Fitting a nanobody to a DUF4143 protein

The surface covered by this nanobody lay along an exposed strand of a DUF4143 domain-containing protein from Parachlamydia acanthamoebae. The strand offered backbone hydrogen bonds and a run of aromatic side chains, next to a hydrophobic patch with charged residues around its rim.

Target sequence: MHTFNLSLNFGKLLENQVYLDLRRQKKEIFYYSTSEGYEIDFITKVREGQFEMIQVVWDKSDPLTFEREERALISAEKELGIKGRMIDYETYLKSFQTF

Starting nanobody: QVQLVESGGGLVQAGDSLTLSCAASGRTSSIYYMGWFRQHPGKEREFVASIIVSGGGKYYADSVKGRFTISRDDVKNMVYLQMNSLKPEDTAVYYCAAGVSPEPSFDREDFDYWGQGTQVTVSS

Modelled complex:
Amino acid sequence: MHTFNLSLNFGKLLENQVYLDLRRQKKEIFYYSTSEGYEIDFITKVREGQFEMIQVVWDKSDPLTFEREERALISAEKELGIKGRMIDYETYLKSFQTF
Amino acid sequence: QVQLVESGGGLVQAGDSLTLSCAASGRTSSIYYMGWFRQHPGKEREFVASIIVSGGGKYYADSVKGRFTISRDDVKNMVYLQMNSLKPEDTAVYYCAAGVSPEPSFDREDFDYWGQGTQVTVSS
């Protein structure tokens, strides 16, 4: 326990967990900011010359947050020509399990 | 032919900020992206950040996310790397690079033009 944060941010915690799982899988991790200012949480290499974008959202049922993150991903897909996906808590358990 | 000239390197203390600049000249209309690599002593050049010339999308390596910001002045053909919260492990020769391929790339062999490099040294 190195640092305490008196406020909780579940979205940030999930993002950190996805980050750690990508690192554990030894994936190269990159970050992208679109020309419109949308931030994509992660870009990883799927295979040589092929990348995917990963956008983390804690709760898909929050429509304002989901629509913003979806719009960011769609914008980035058009700019880069690479495929993206959304990860929430339930998707994370299926895709990036640790132990 | 494109020429790249870096400036702004130097010696700073951990926690300091530094701005690197890169001026592009020559046939700059062929450039799709510009960026920065760095070379630690005894290591190969590694990707730091790049910016897409058209549109301005930006890429960052994991090791610099949240600390470094790349930006471009379209009129002057200048690219900047704002480096905040510098750490001793950021000590390296920083190279400006430019690529003419339309595909995004993070690998050094995909960049076609290189500057001579500028030394950044961060003391603890």
């Amino acid at each position: 326990m190195h640092t305490f944060n008196l406020s909780l941010n579940f979205g940030k915690l999930l993002e950190n967990q996805v980050y750690l799982d990508l690192r554990r899988q030894k994936k190269e991790i990159f970050y992208y900011s679109t020309s419109e200012g949308y931030e994509i949480d992660f870009i990883t290499k799927v295979r040589e010359g092929q990348f995917e974008m990963i956008q983390v959202v804690w709760d898909k049922s929050d429509p304002l947050t989901f629509e913003r993150e979806e719009r960011a991903l769609i914008s980035a897909e058009k700019e880069l020509g690479i495929k993206g996906r959304m990860i929430d808590y339930e998707t994370y358990l299926k895709s990036f399990q640790t132990f | 032919q494109v020429q790249l000239v870096e400036s702004g390197g130097g010696l700073v203390q951990a926690g300091d900020s530094l701005t690197l600049s890169c001026a592009a000249s020559g046939r700059t209309s062929s450039i799709y992206y510009m960026g920065w690599f760095r070379q630690h002593p005894g290591k190969e050049r590694e990707f730091v950040a790049s910016i897409i010339v058209s549109g301005g999308g930006k890429y960052y390596a994991d090791s610099v996310k949240g600390r470094f910001t790349i930006s471009r002045d379209d009129v002057k053909n200048m690219v900047y790397l704002q480096m905040n919260s510098l750490k001793p492990e950021d000590t390296a020769v920083y190279y400006c690079a430019a690529g003419v391929s339309p595909e995004p790339s993070f690998d050094r062999e995909d960049f076609d033009y290189w500057g001579q490099g500028t030394q950044v040294t961060v003391s603890s």

At the start, binder Lys58 and Tyr60 paired backbone to backbone with target Ser33 and Tyr31. Between them, Tyr59 of the CDR2 loop rested against target Tyr32, Ile43 and Leu80, while Phe106 of CDR3 covered target Phe30 and Phe51.

Every structure and effect on binding described here came from computation, not from experiment. Each mutant was made from the best nanobody so far, the incumbent, and compared with it.

1. Gly57Ser/Lys58Met gave a predicted loss. In CDR2, Gly57 had skimmed target residues Tyr32 to Ser35, and Lys58 had paired with the strand. The mutant could not be placed reliably on the target, so its contacts offered no explanation.

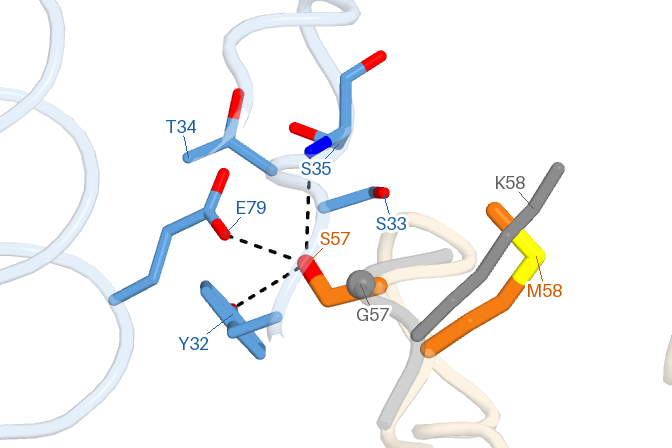
Gly57Ser/Lys58Met, with old side chains in gray, new ones in orange, and target Tyr32 to Ser35 and Glu79 in blue. Only one of the repeated predictions is pictured each time, with dashes for its possible hydrogen bonds; the text counts only contacts that most of the models share.

2. Tyr59Ile/Phe106Leu came out far ahead in the prediction and became the incumbent. Ile59 kept only target Tyr32 of the tyrosine's partners, while Leu106 still covered target Phe30 and Phe51. In the framework, Asp62 gained packing and a backbone hydrogen bond with target Ile29, and Lys65 formed a salt bridge with target Glu39. The smaller side chains may have let the nanobody settle differently, though neither could be credited alone.

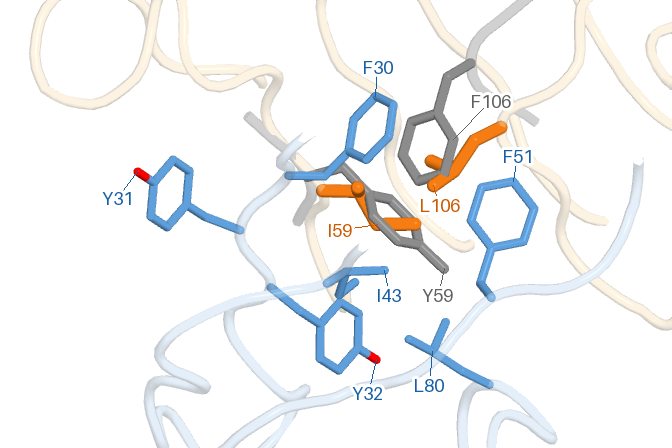
Tyr59Ile/Phe106Leu among target Phe30, Tyr32, Ile43, Phe51 and Leu80.

3. For Gly57Tyr/Leu106Met, the predicted effect was negative. Tyr57 lay against target Tyr32, Thr34 and Glu79, and Met106 kept the leucine's partners, but binder Ile52 lost its contact with target Tyr32. The new ring may have displaced useful packing.

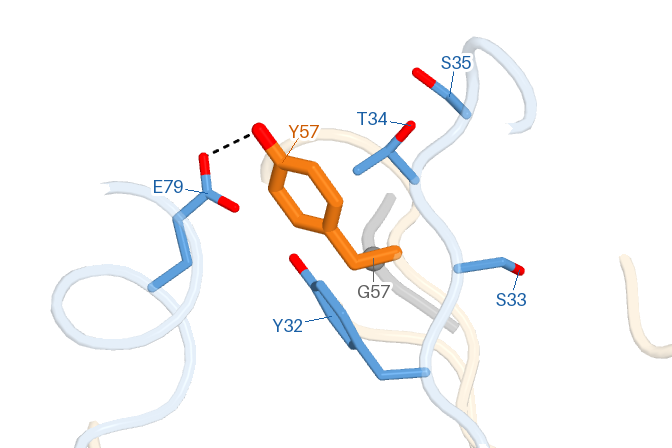
Gly57Tyr beside target Tyr32, Thr34 and Glu79.

4. Ile59Phe/Pro102Ser brought a predicted gain, and both mutations were carried forward. Phe59 reached beyond target Tyr32 to Phe51 and Leu80, while position 102 in CDR3 made no lasting contact before or after. Better filling of the hydrophobic patch was the likelier cause, although binder Pro104 loosened from target Leu80.

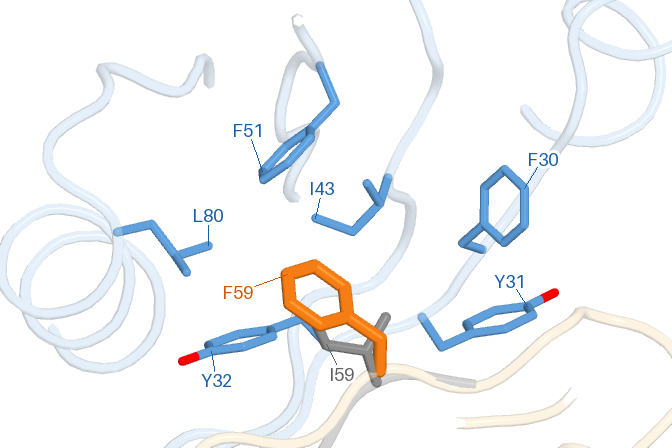
Ile59Phe with target Tyr32, Ile43, Phe51 and Leu80.

5. Leu106Ile/Asp110Tyr fell behind in the prediction. Ile106 met target Phe30 and Phe51 as leucine had, and Tyr110 in CDR3 gave up only a faint touch on target Gly49. These contacts did not explain the loss.

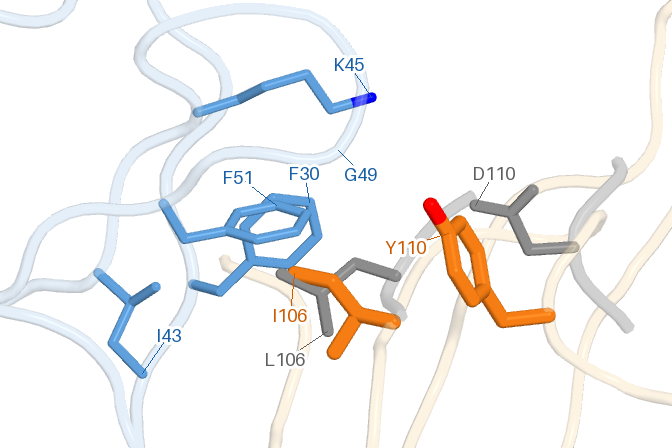
Leu106Ile/Asp110Tyr near target Phe30, Gly49 and Phe51.

6. Gly57Leu/Phe59Val produced a large predicted loss, with no dependable binding pose. Leucine may have crowded the strand that glycine had skimmed, and valine was probably too short to span target Tyr32, Phe51 and Leu80.

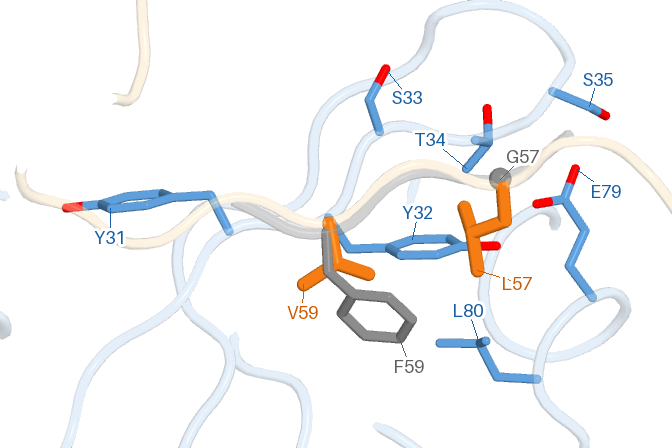
Gly57Leu/Phe59Val laid onto the earlier design's pose, near target Tyr32, Ser35 and Leu80.

7. With Asp107Arg/Asp110Pro, the predicted effect was strongly negative. Asp107 in CDR3 had formed a salt bridge with target Lys45, whereas arginine only grazed target Glu48, Gly49 and Phe51. Pro110 found no stable partner. Charge reversal was a plausible cause, though proline could also have strained the loop.

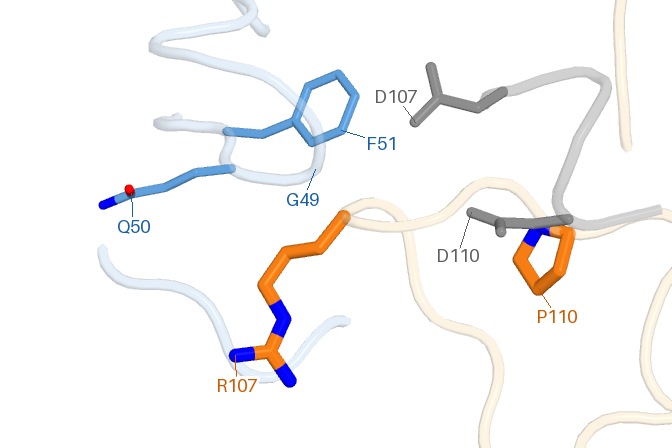
Asp107Arg/Asp110Pro near target Gly49, Gln50 and Phe51, with the old binder laid onto the new pose.

8. Lys58Arg/Asp107Asn came out behind in the prediction. Arg58 preserved the backbone pairing with target Ser33, while Asn107 reduced the salt bridge with target Lys45 to a hydrogen bond. That suggested the negative charge had been useful in this incumbent.

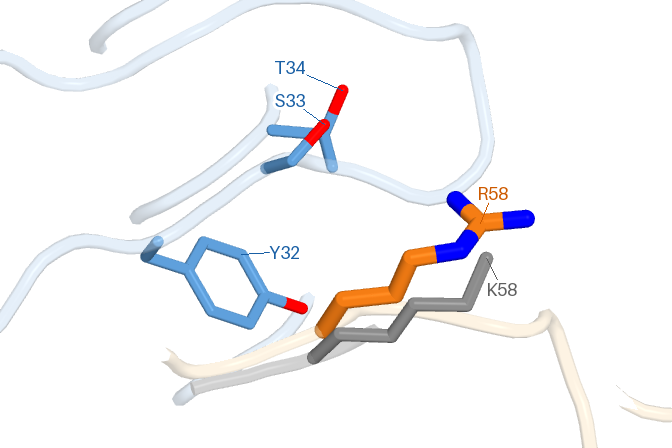
Lys58Arg alongside target Tyr32, Ser33 and Thr34.

9. Phe59Tyr/Asp107Ser led to a large predicted loss, and its placement was uncertain. It added a hydroxyl to a ring that had faced hydrophobic residues and removed the charge paired with target Lys45. Either could have been costly.

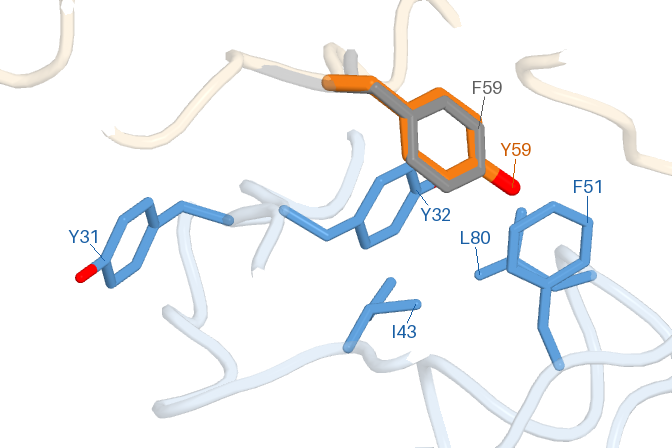
Phe59Tyr among target Tyr32, Ile43, Phe51 and Leu80.

10. Gly57Asn/Phe59Met finished far behind in the prediction. Asn57 hydrogen-bonded to target Tyr32 and Glu79 and leaned on Tyr32 and Ser35. Met59 kept target Tyr32 and Leu80 but lost Phe51, which binder Asp107 now touched. The contacts did not account for so large a drop.

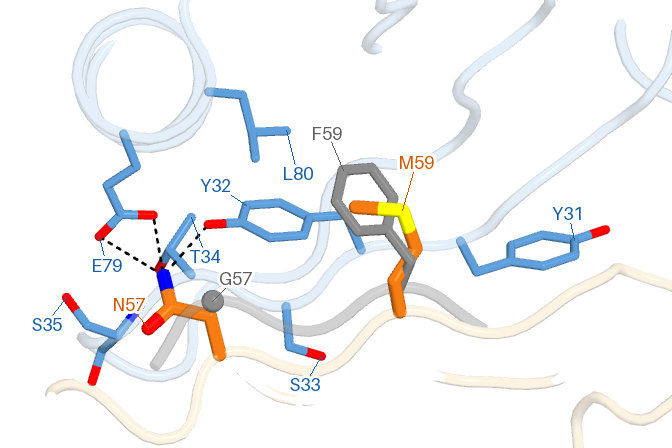
Gly57Asn/Phe59Met with target Tyr32, Ser35, Glu79 and Leu80.

11. Phe59Ser/Pro104His was about level in the prediction, so the incumbent stayed. Serine surrendered most of the ring's packing, but His104 in CDR3 settled against target Phe51 and Ile82 and hydrogen-bonded to the Gly49 backbone, where proline had made only glancing contact. Binder Ile52, Leu106 and Asp107 also gained packing. These additions may have offset a loss at 59.

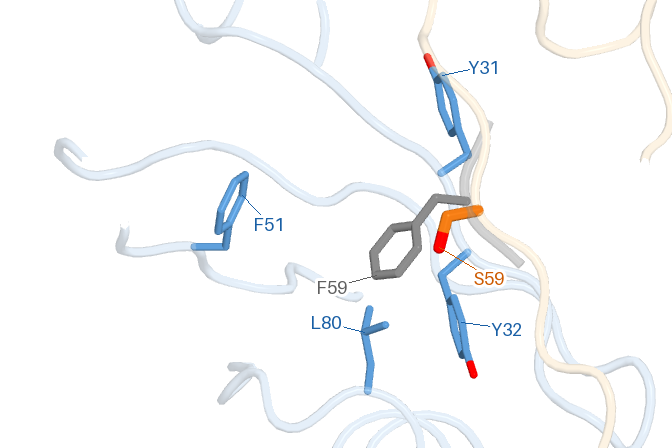
Phe59Ser facing target Tyr31, Tyr32, Phe51 and Leu80.

12. The predicted effect of Gly57Ile/Lys58Gly was strongly negative, and no trustworthy pose emerged. A branched residue followed by a flexible glycine may have disturbed the segment that had paired with target Ser33.

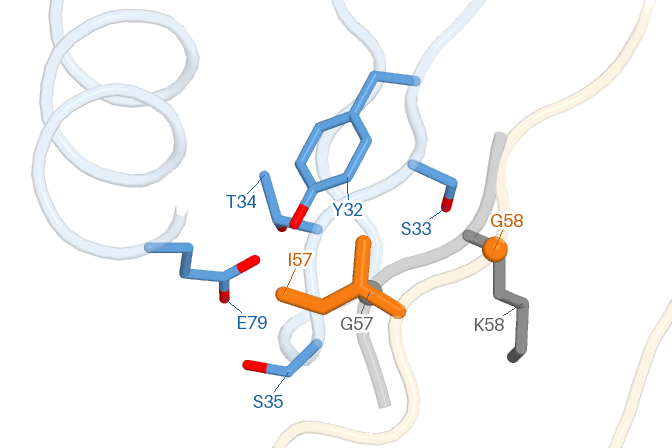
Gly57Ile/Lys58Gly laid onto the earlier design's pose, beside target Tyr32 to Ser35.

13. Gly55Ala/Leu106Asn gave a large predicted loss. Ala55 in CDR2 turned a light touch on target Ser35 into a backbone hydrogen bond and reached target Glu79. Asn106 kept target Phe30 but lost Phe51, suggesting that a polar amide was a poor cover for this aromatic pair.

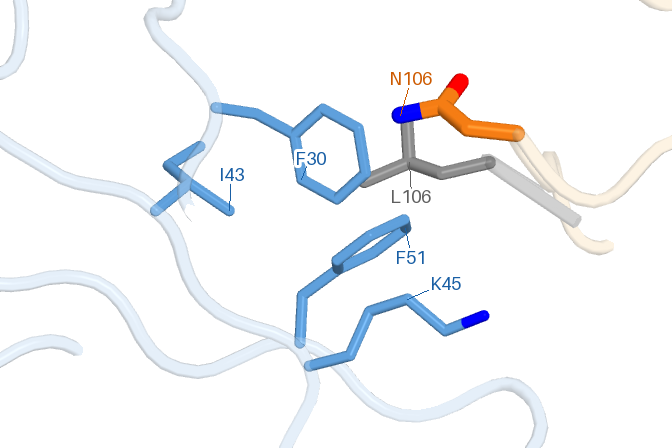
Leu106Asn near target Phe30, Ile43, Lys45 and Phe51.

14. Gly57Trp/Leu106Tyr dropped far behind in the prediction and could not be positioned with confidence. Tryptophan may have been hard to accommodate beside the strand, and tyrosine brought a hydroxyl to a position that had faced target Phe30 and Phe51.

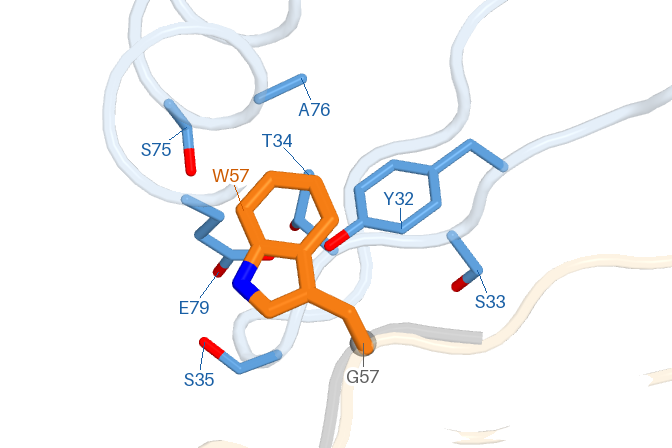
Gly57Trp laid onto the earlier design's pose, near target Tyr32, Ser75, Ala76 and Glu79.

15. For Pro104Ile/Leu106Phe, the predicted effect was positive, making it the incumbent. Proline had only brushed target Phe51 and Leu80, whereas Ile104 nestled against both and against Ile82. The restored Phe106 kept target Phe30 and Phe51. Wider hydrophobic coverage from 104 was a likely reason, though the mutations were not tested separately.

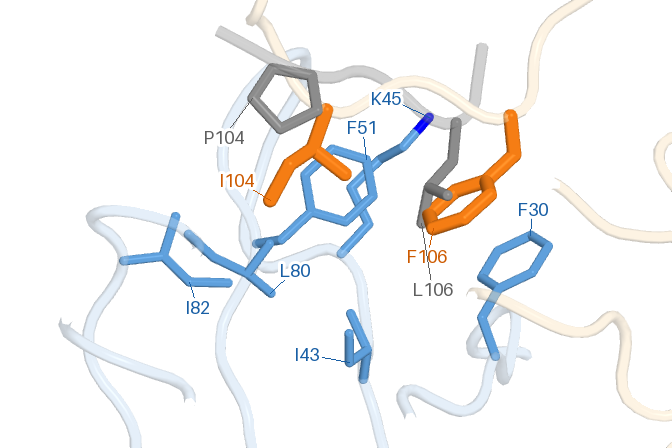
Pro104Ile/Leu106Phe with target Phe30, Phe51, Leu80 and Ile82.

16. Gly55Leu/Lys58Arg left the prediction essentially unchanged and was not kept. Leu55 added packing against target Ser35 and Glu79. Arg58 retained the backbone pairing while adding packing on target Ser33 and hydrogen bonds to Ser33 and the Thr34 backbone. Contacts on this polar rim may only have replaced interactions with water.

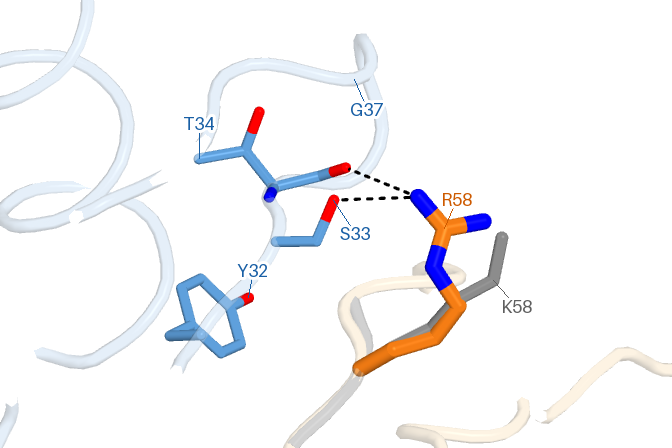
Lys58Arg beside target Ser33, Thr34 and Gly37.

17. Gly57Leu/Phe59Trp resulted in a large predicted loss, without a reliable pose. Phe59 had fitted against target Tyr32, Ile43 and Leu80, and enlarging both it and the nearby glycine may have overfilled the space around that tyrosine.

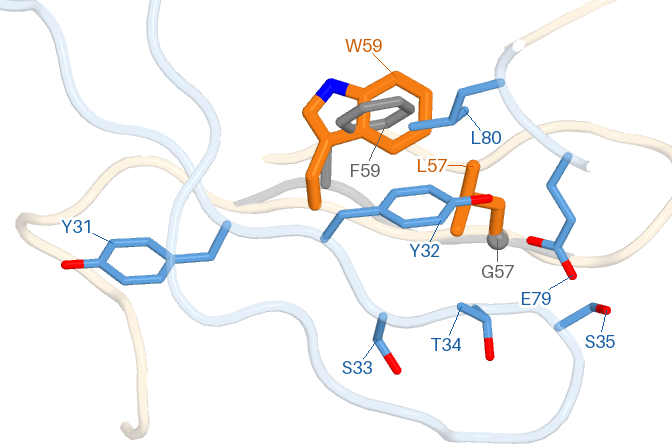
Gly57Leu/Phe59Trp laid onto the earlier design's pose, near target Tyr32, Glu79 and Leu80.

18. The predicted effect of Gly55Ser/Gly56Ala was neutral, and the incumbent remained. Both CDR2 positions only skimmed target Ser35, before and after. Binder Ile52 lost its packing on target Tyr32 with no evident net cost.

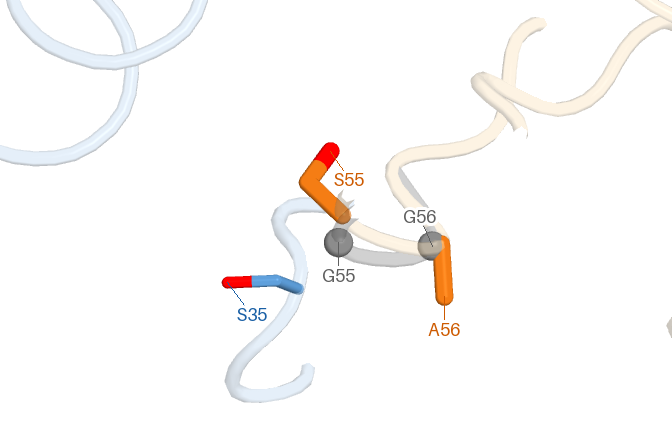
Gly55Ser/Gly56Ala next to target Ser35.

19. Lys58Leu/Phe59Tyr came out far behind in the prediction, with its pose unresolved. Leucine may have unsettled the pairing with target Ser33, or the added hydroxyl may have sat badly near target Ile43 and Leu80.

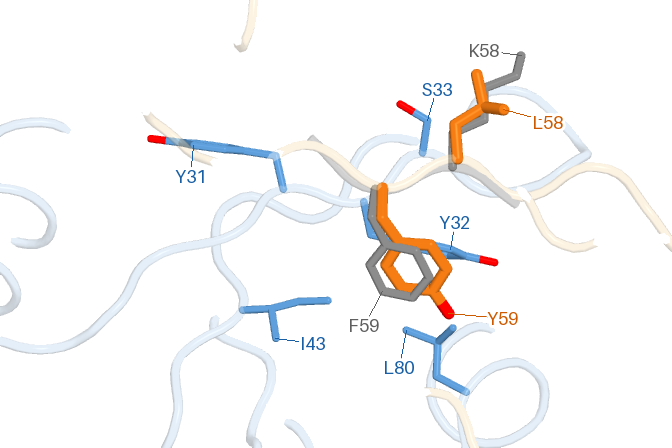
Lys58Leu/Phe59Tyr with target Tyr32, Ser33, Ile43 and Leu80.

The best design overall was mutant 15, which finished far ahead of the start in the prediction and had a confidently modelled interface. Because position 106 had returned to phenylalanine, its net mutations were Tyr59Phe/Pro102Ser/Pro104Ile.

Final nanobody: QVQLVESGGGLVQAGDSLTLSCAASGRTSSIYYMGWFRQHPGKEREFVASIIVSGGGKFYADSVKGRFTISRDDVKNMVYLQMNSLKPEDTAVYYCAAGVSSEISFDREDFDYWGQGTQVTVSS

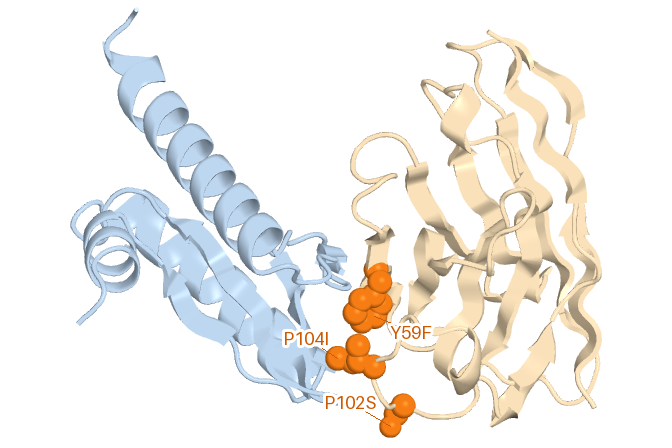
The final complex, with the target in pale blue, the binder in pale orange and side chains that differ from the start as orange spheres.

The predictions favored a binder that paired with the target's strand and covered the neighboring patch with nonpolar side chains. The backbones of binder 58 and 60 supplied the pairing, with lysine or possibly arginine at 58. Binder Phe47, Ile52, Asp62 and Lys65 supported it around target Tyr19 and Phe30 to Tyr32, but were never varied. Over the patch, the preferred combination was Phe59 against target Tyr32, Ile43 and Leu80, Ile104 against target Phe51, Leu80 and Ile82, and Phe106 against target Phe30 and Phe51. Leucine also served at 106.

The predictions also favored keeping binder Gly57, since every mutant that replaced it fell behind, although each carried a second mutation. With the same caution, they argued against tyrosine at 59, polar groups at 106 and replacing Asp107. That aspartate's role was less certain, because it paired with target Lys45 in an earlier incumbent but ended near the like-charged target Glu48. Extra contacts around target Ser35 and Glu79 brought no predicted gain, so the hydrophobic patch appeared the better place to add packing.